# Editing a nanobody against a Bacteroidota DUF6970 protein

The target was a DUF6970 domain-containing protein from Bacteroidota, and the binder was a nanobody. All structures and binding outcomes here were computed, and none was measured.

Target sequence: MLESDTTARPQWLKQRIATVLAERKRNPITRILRYTYGGQTVYYISAPCCDQYSNVFDTKGKLICQPDGGITGKGDGKCPDFDKNKTNEKLVWQDPR

Starting design: QVQLVESGGGLVQAGGSLRLSCAASGRTDSIFSMGWFRQAPGKERDIVAAILISSGRTYYADSVKGRFTISRDNAKNTVYLQMNSLKPEDTAVYYCNALVDDEDNGFFYVSWGQGTQVTVSS

Predicted starting complex, target first:
Amino acid sequence: MLESDTTARPQWLKQRIATVLAERKRNPITRILRYTYGGQTVYYISAPCCDQYSNVFDTKGKLICQPDGGITGKGDGKCPDFDKNKTNEKLVWQDPR
Amino acid sequence: QVQLVESGGGLVQAGGSLRLSCAASGRTDSIFSMGWFRQAPGKERDIVAAILISSGRTYYADSVKGRFTISRDNAKNTVYLQMNSLKPEDTAVYYCNALVDDEDNGFFYVSWGQGTQVTVSS
């Protein structure tokens, strides 16, 4: 068993997906990936547009950091090790439009 | 798998009303949102309305607020779009969709219906 707990699919994530699909299609399209980072399951949601940030959330929907995006492409600087230390990548949703 | 079948489209005069229906079958317990999109010739498929299954929270495009209502029946397998005060610019193919939690494979996907034509004459 790779995880200590049964991972429930968070309601906040389902709400987020529904909200994204209820809005105009983004360019690039929204992608949501699941990772292990810092010993916990996290959700990466790609930047909603342009020079905005990608977001990394814990399983409760709390923002951990913005690892990339922004004008510089380097995010908020709060998780500079995200790309190096993320594991167990899984695409969990991509906007199909 | 989840299958969706739309019905209720047709030709209606401006100012008229139509009610679209979307019946879901298959793994319907896995659906967490249903909605309606529309596509006019030469345009992209755009949101019309959506409803979250667990909370009943609804979303509407600005262009249809106050005129269209999304609702769901007691069985939770069918959603409706009540379209009032129809305008020629509402003419489009209307598609039902469902957001599905594929727990067995660990991802979410969207299922689409075949679409139903709505034509609003002036």
């Amino acid at each position: 068993m790779l995880e200590s707990d049964t991972t429930a699919r968070p309601q906040w994530l389902k709400q987020r997906i529904a909200t994204v699909l209820a809005e105009r299609k983004r360019n690039p399209i929204t992608r949501i990936l699941r990772y292990t980072y810092g010993g916990q399951t996290v959700y990466y949601i790609s930047a909603p547009c342009c020079d905005q940030y990608s977001n990394v959330f814990d399983t409760k929907g709390k923002l951990i950091c913005q690892p990339d995006g922004g004008i510089t492409g380097k995010g908020d600087g709060k998780c500079p090790d995200f790309d190096k230390n993320k594991t167990n990548e899984k695409l969990v949703w991509q906007d199909p439009r | 798998q989840v299958q969706l079948v739309e019905s209720g489209g047709g030709l209606v005069q401006a100012g008229g009303s139509l009610r679209l229906s979307c019946a879901a079958s298959g793994r319907t317990d896995s659906i967490f949102s249903m909605g309606w999109f529309r596509q006019a010739p030469g345009k992209e498929r755009d949101i019309v309305a959506a409803i979250l299954i667990s909370s009943g929270r609804t979303y509407y495009a600005d262009s249809v607020k106050g005129r269209f209502t999304i609702s769901r029946d007691n069985a939770k397998n069918t959603v409706y779009l009540q379209m009032n005060s129809l305008k020629p610019e509402d003419t489009a193919v209307y598609y039902c969709n469902a957001l599905v939690d594929d727990e067995d494979n660990g991802f979410f996907y969207v299922s689409w219906g075949q679409g139903t034509q709505v034509t609003v004459s002036s």

Numbering runs sequentially along each chain, not by an antibody scheme.

The starting design lay against a target helix and a nearby strand. Binder Phe32 (CDR1), Leu52 and Tyr59 (CDR2), Leu99 (CDR3) and framework Phe37 and Ile47 covered the helix from Lys14 to Ala22. In CDR3, Phe108 packed against both helix and strand, its backbone hydrogen-bonded to that of target Val92. Binder Asp101 formed salt bridges with target Arg9 and Lys14, and binder Glu44 with target Lys25.

## Mutant 1

Entry for Leu52 to Glu, in CDR2. Predicted verdict: a greatly improved binder.

Leucine had packed against target Gln15 and Ala18, whereas glutamate kept only Ala18. Elsewhere, binder Arg57 gained a hydrogen bond to target Thr19 and binder Glu103 a salt bridge to target Arg9, while binder Gly106 and Phe107 lost backbone hydrogen bonds to that arginine. Glu52 made no salt bridge itself, so the benefit may have been indirect. The edit was carried forward.

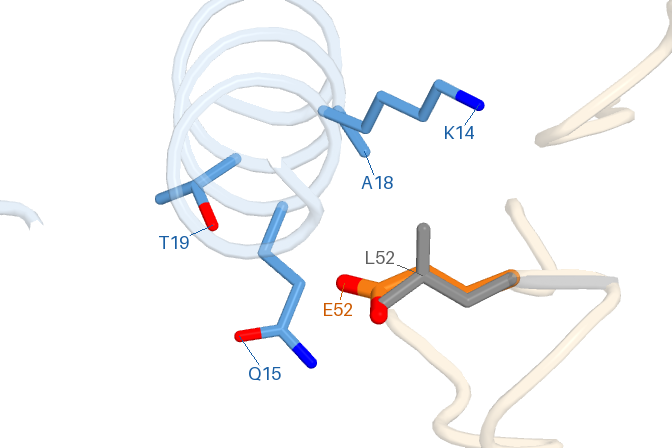
Leu52 to Glu, with the old side chain gray, the new one orange, and target Lys14, Gln15, Ala18 and Thr19 blue. Throughout, dashed lines are the polar contacts of just the one model drawn; the text counts only contacts that most of the models share.

## Mutant 2

Looked at Glu52 to Asp, with Phe107 to Trp and Phe108 to Tyr in CDR3. Predicted call: sharply reduced binding relative to the best design so far.

The shorter Asp52 lost target Ala18, and the recently gained bonds to target Thr19 and Arg9 disappeared. Both new aromatics kept their predecessors' contacts. That cast suspicion on position 52, although no edit was isolated.

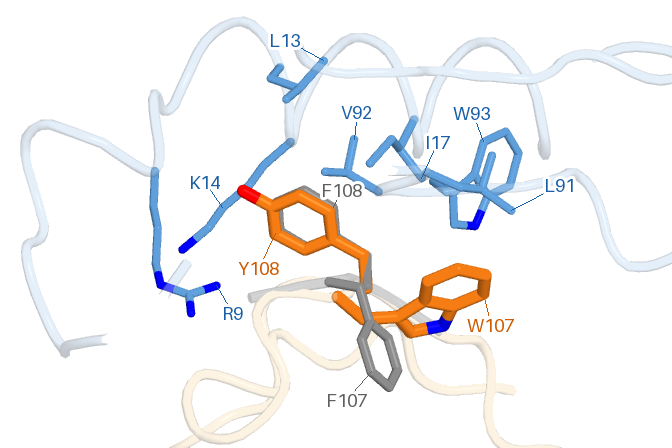
Phe108 to Tyr and Phe107 to Trp beside target Lys14, Ile17, Val92 and Trp93.

## Mutant 3

The mutant combining Phe32 to Met, Tyr59 to His and Leu99 to Met was predicted to perform far worse than the best design so far.

The original residues, one from each CDR, had together covered target Lys14, Ile17, Ala18, Leu21 and Ala22. The mutant could not be placed reliably. Flexible methionines and a more polar ring may have fitted this largely nonpolar helix face poorly.

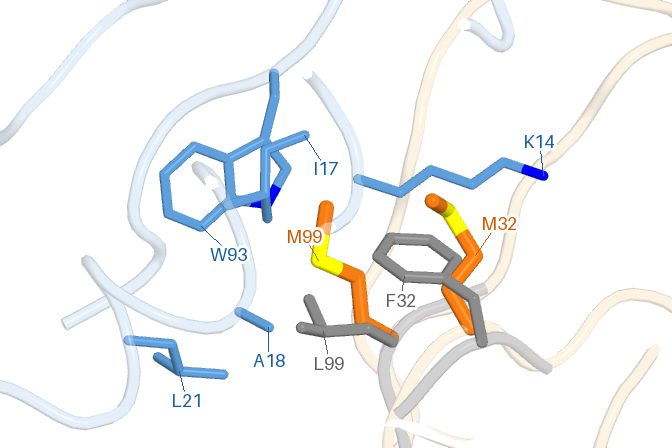
Leu99 to Met and Phe32 to Met, overlaid on the earlier pose, near target Lys14, Ile17, Ala18 and Leu21.

## Mutant 4

Entry for Glu52 to Leu, Glu103 to Asp and Phe108 to Tyr. Predicted verdict: a severely impaired binder.

No dependable pose emerged. The edits undid the helpful change at 52, shortened the CDR3 acid that had paired with target Arg9, and added a hydroxyl to a ring packed against target Leu13 and Ile17. The reversal probably contributed, but the effects could not be separated.

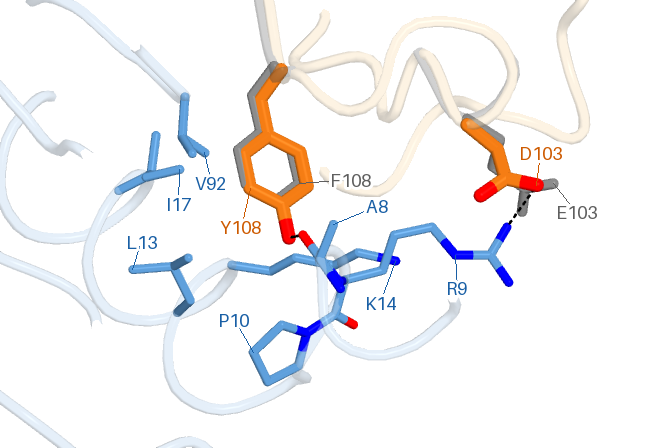
Phe108 to Tyr and Glu103 to Asp with target Arg9, Leu13, Lys14 and Ile17.

## Mutant 5

Looked at Asn105 to Arg, Gly106 to Asp and Phe107 to Met, all in CDR3. Predicted call: enhanced binding.

Gly106 had only grazed the target, but Asp106 formed salt bridges with target Arg9 and Arg34. Binder Arg105 retained the backbone hydrogen bond to target Lys90, and Met107 still lay against target Val92. Binder Val110 gained target Leu21, while Glu103 lost its salt bridge. An acid reaching both arginines was the likeliest benefit, though it was not tested alone. All three edits were kept.

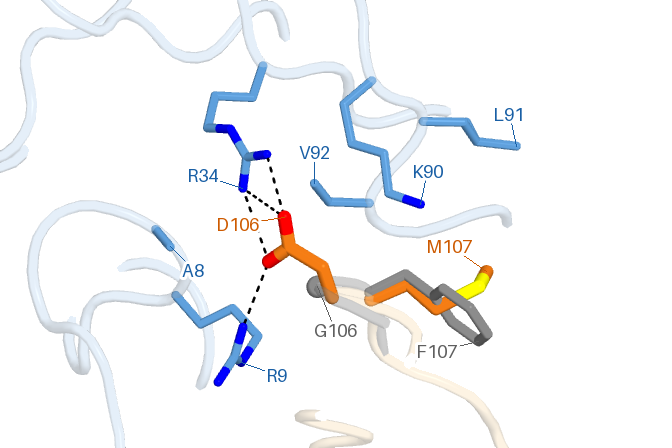
Gly106 to Asp and Phe107 to Met with target Arg9, Arg34, Lys90 and Val92.

## Mutant 6

With Ser54 to Asp, Thr58 to Ile and Phe108 to Leu, the binder was predicted to perform better than the best design so far.

Neither new CDR2 residue made steady contact. Leu108 gave up target Leu13 but kept Arg9, Lys14, Ile17, Trp93 and the backbone bond with Val92. Binder Phe32 gained target Gln15 and Ala18, and Phe37 gained target Arg97, while binder Glu52, Tyr59 and Glu103 lost contacts. The smaller leucine may have let the binder settle differently, but the credit belonged to the set, which was carried forward.

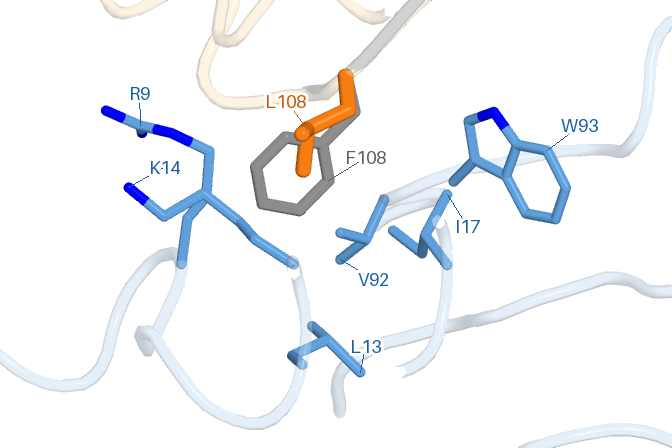
Phe108 to Leu among target Arg9, Leu13, Lys14, Ile17, Val92 and Trp93.

## Mutant 7

Entry for Leu108 to Arg. Predicted verdict: a greatly impaired binder.

The complex had no trustworthy arrangement. Leucine had been nestled against target Ile17 and Trp93, beside Arg9 and Lys14. Arginine would presumably have buried a positive charge in a nonpolar site already bordered by positive charges.

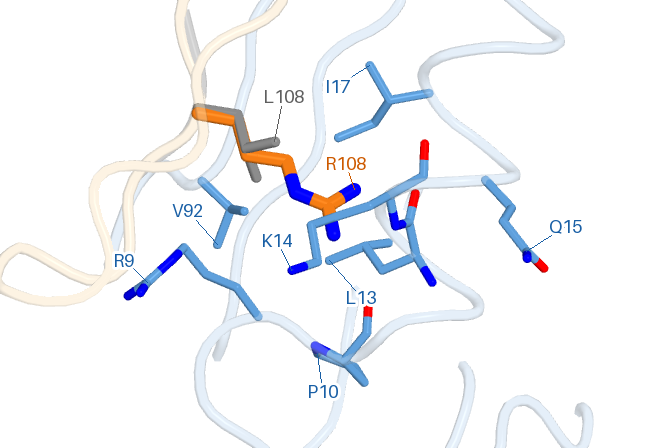
Leu108 to Arg, overlaid on the earlier pose, near target Arg9, Lys14 and Ile17.

## Mutant 8

Looked at Glu103 to Ile, Arg105 to Tyr and Val110 to Pro, in CDR3. Predicted call: much reduced binding.

Val110 had rested against target Leu21 and Pro96, and the mutant's contacts were too uncertain to read. Proline restricts the backbone and removes its amide hydrogen, so it may have distorted the loop. The other edits could also have contributed.

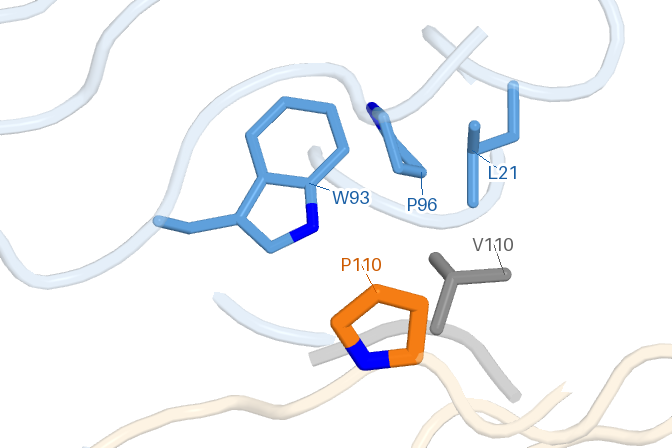
Val110 to Pro beside target Leu21, Trp93 and Pro96.

## Mutant 9

The mutant carrying Arg57 to Lys, Arg105 to Asn and Met107 to Val was modelled as performing far worse than the best design so far.

In CDR2, Lys57 lost a faint contact with target Gln15. In CDR3, Asn105 lacked the backbone hydrogen bond to target Lys90, and Val107 only brushed target Val92. Asparagine had supported that bond earlier, so the short, branched valine may have loosened this stretch from the target strand.

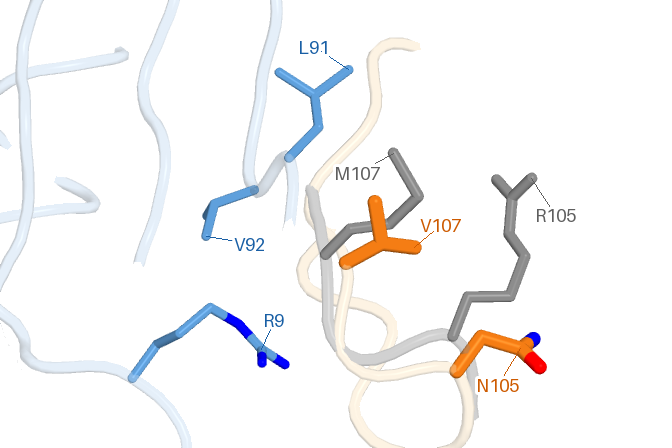
Met107 to Val and Arg105 to Asn with target Arg9, Leu91 and Val92.

## Mutant 10

Entry for Phe32 to Lys, Glu103 to Tyr and Arg105 to Phe. Predicted verdict: a heavily impaired binder.

No convincing placement was found. Phe32 had covered target Lys14, Gln15 and Ala18, so lysine may have traded packing for charge repulsion. The effect of the two bulky CDR3 aromatics remained unknown.

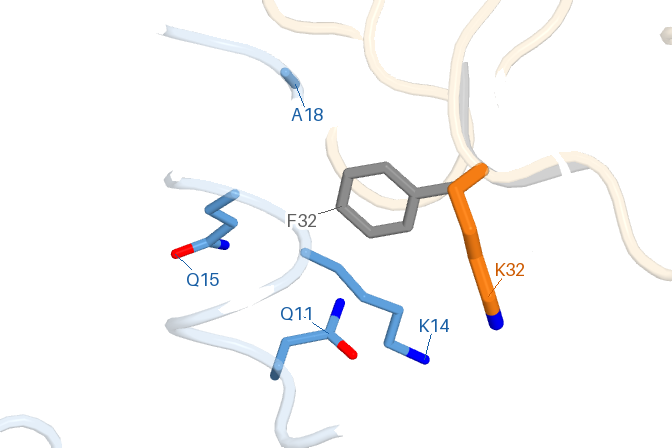
Phe32 to Lys, overlaid on the earlier pose, near target Gln11, Lys14, Gln15 and Ala18.

## Mutant 11

Looked at Phe32 to Glu, Arg57 to Ile and Asp102 to Glu. Predicted call: strongly reduced binding.

The pose was again unresolved. Binder Arg57 and Asp102 had only skimmed target Gln15 and Arg9, respectively, making the lost ring the main suspect. Neither charge had fared well at 32, although each came with other edits.

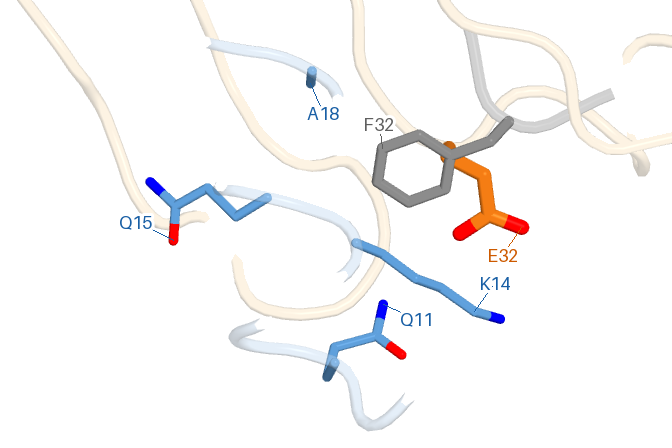
Phe32 to Glu beside target Gln11, Lys14, Gln15 and Ala18.

## Mutant 12

Against the target, Leu108 to Ala was predicted to perform far worse than the best design so far.

Alanine kept the backbone bond with target Val92 and contact with Trp93, but no longer reached Arg9, Lys14 or Ile17. Binder Phe32 and Phe37 also lost the contacts gained in mutant 6. Backbone pairing was apparently insufficient without a side chain long enough to reach the helix.

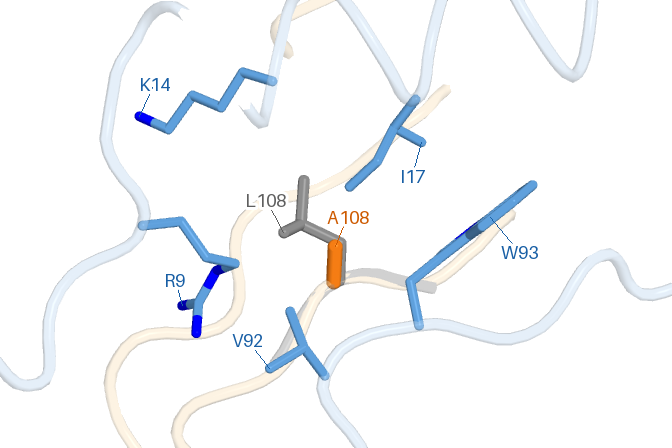
Leu108 to Ala among target Arg9, Lys14, Ile17, Val92 and Trp93.

## Mutant 13

Entry for Asp101 to Gln, Leu108 to Trp and Val110 to Ala. Predicted verdict: a severely impaired binder.

Without a reliable pose, several explanations stayed open. Neutral glutamine could not preserve the salt bridges to target Arg9 and Lys14, tryptophan may have overfilled its site, and alanine offered less surface to target Leu21 and Pro96.

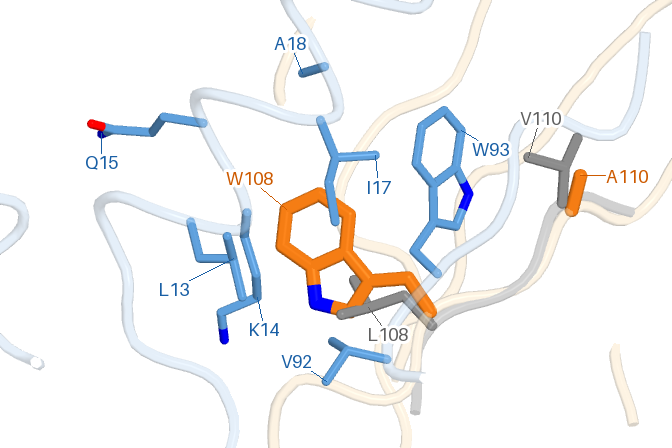
Leu108 to Trp and Val110 to Ala, overlaid on the earlier pose, near target Lys14, Ile17, Val92 and Trp93.

## Mutant 14

Looked at Phe32 to Leu, Asp101 to Pro and Asp102 to Ile. Predicted call: greatly reduced binding.

The binder's position was uncertain. The edits removed two CDR3 acids near target Arg9, including the salt-bridging Asp101, and replaced the CDR1 ring on the helix. Lost attraction, altered loop shape and poorer packing were all plausible.

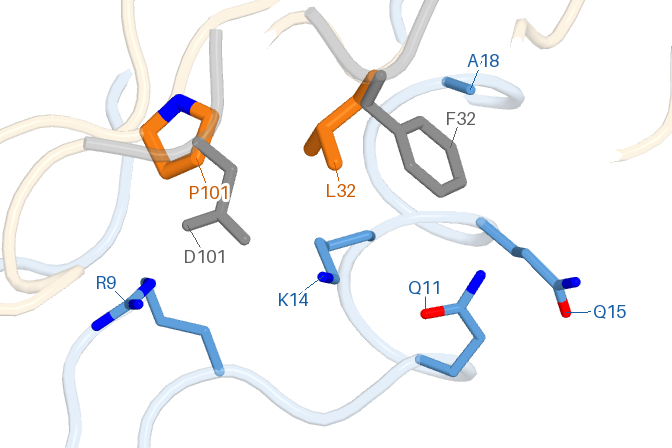
Phe32 to Leu and Asp101 to Pro, overlaid on the earlier pose, near target Arg9, Lys14, Gln15 and Ala18.

## Mutant 15

On its own, Phe32 to Leu was predicted to perform far worse than the best design so far.

This edit sufficed to leave the binder without a credible pose. Leucine is also hydrophobic, so the surface formed by target Lys14, Gln15 and Ala18 seemed to need phenylalanine's broad, flat shape.

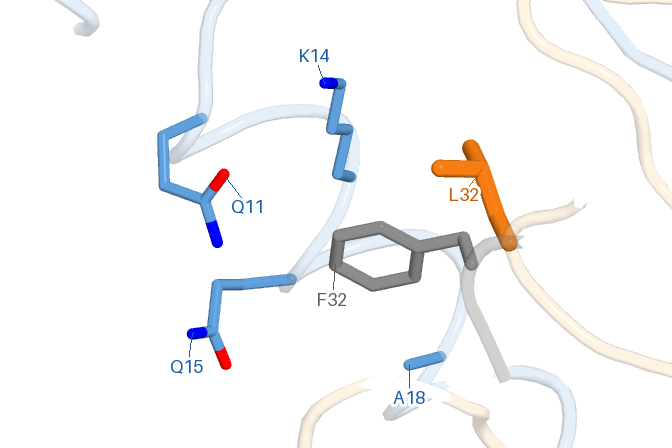
Phe32 to Leu beside target Gln11, Lys14, Gln15 and Ala18.

## Mutant 16

Entry for Leu99 to Met, Glu103 to Gln and Tyr109 to Asp, in CDR3. Predicted verdict: a much poorer binder.

Met99 kept target Leu21 but lost Ile17 and Ala18, and binder Phe32 lost target Gln15 and Ala18. Asp109 gave up a slight contact with target Trp93. New packing, including Gln103 against target Arg9, did not compensate. Thinner coverage of the helix was a likely cause, though no edit was isolated.

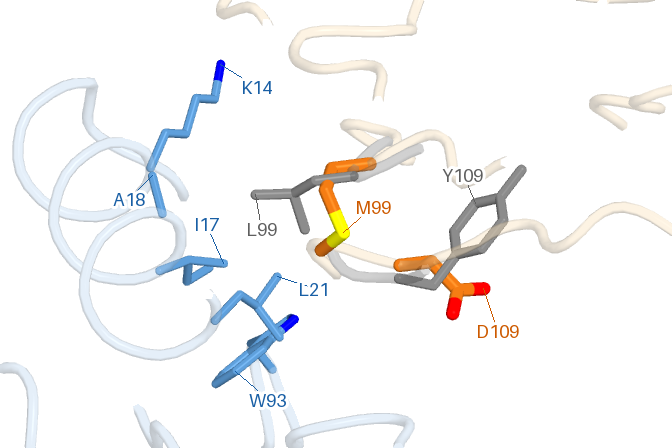
Leu99 to Met and Tyr109 to Asp with target Ile17, Ala18, Leu21 and Trp93.

## Mutant 17

Looked at Arg57 to Lys alone. Predicted call: essentially unchanged binding.

The edit preserved the charge and lost only a glancing contact with target Gln15. It was not kept, but it suggested that mutant 9 had suffered mainly from its CDR3 edits.

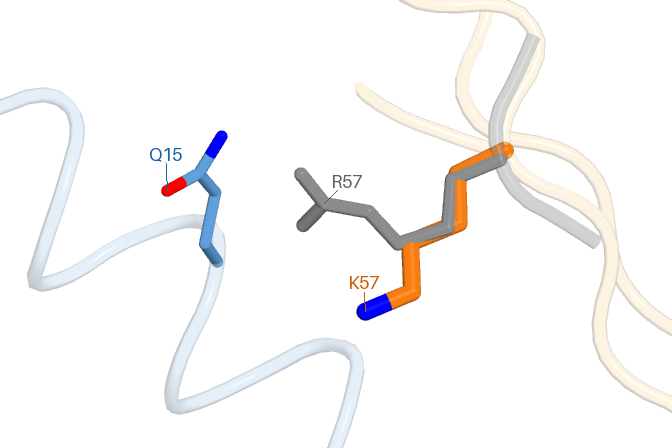
Arg57 to Lys beside target Gln15.

## The resulting design

The overall best was mutant 6, predicted to bind far better than the start, with a confidently modelled interface. It carried Leu52 to Glu, Ser54 to Asp, Thr58 to Ile, Asn105 to Arg, Gly106 to Asp, Phe107 to Met and Phe108 to Leu.

Final sequence: QVQLVESGGGLVQAGGSLRLSCAASGRTDSIFSMGWFRQAPGKERDIVAAIEIDSGRIYYADSVKGRFTISRDNAKNTVYLQMNSLKPEDTAVYYCNALVDDEDRDMLYVSWGQGTQVTVSS

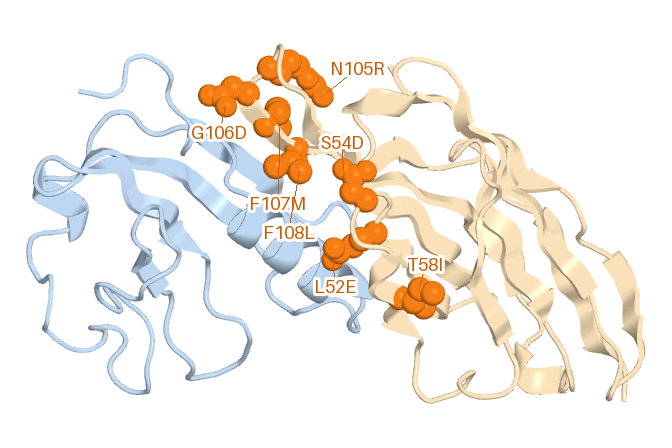
The whole final complex, with the target pale blue, the binder pale orange and side chains that differ from the start as orange spheres.

## What this target wants

The predictions favored well-fitted hydrophobic packing across the target's helix and strand. Single edits made the clearest case for an aromatic ring at binder position 32 and a substantial nonpolar side chain at 108, where leucine and phenylalanine both served. Binder Phe37, Ile47, Tyr59, Leu99, Met107 and Val110 extended this surface, while backbone hydrogen bonds held CDR3 to target Lys90 and Val92.

Around that core, the predictions favored acids: binder Asp101 and Asp106 facing target Arg9, Lys14 and Arg34, and binder Glu44 facing target Lys25, though none was tested alone. Glutamate was strongly preferred to leucine at binder position 52, for reasons its own contacts did not explain.

The binder edits most clearly disfavored were leucine at 32 and arginine or alanine at 108. Combined edits also cautioned, less conclusively, against charge at 32, methionine at 99, losing the acid at 101, valine at 107, tyrosine or tryptophan at 108, and proline at 101 or 110.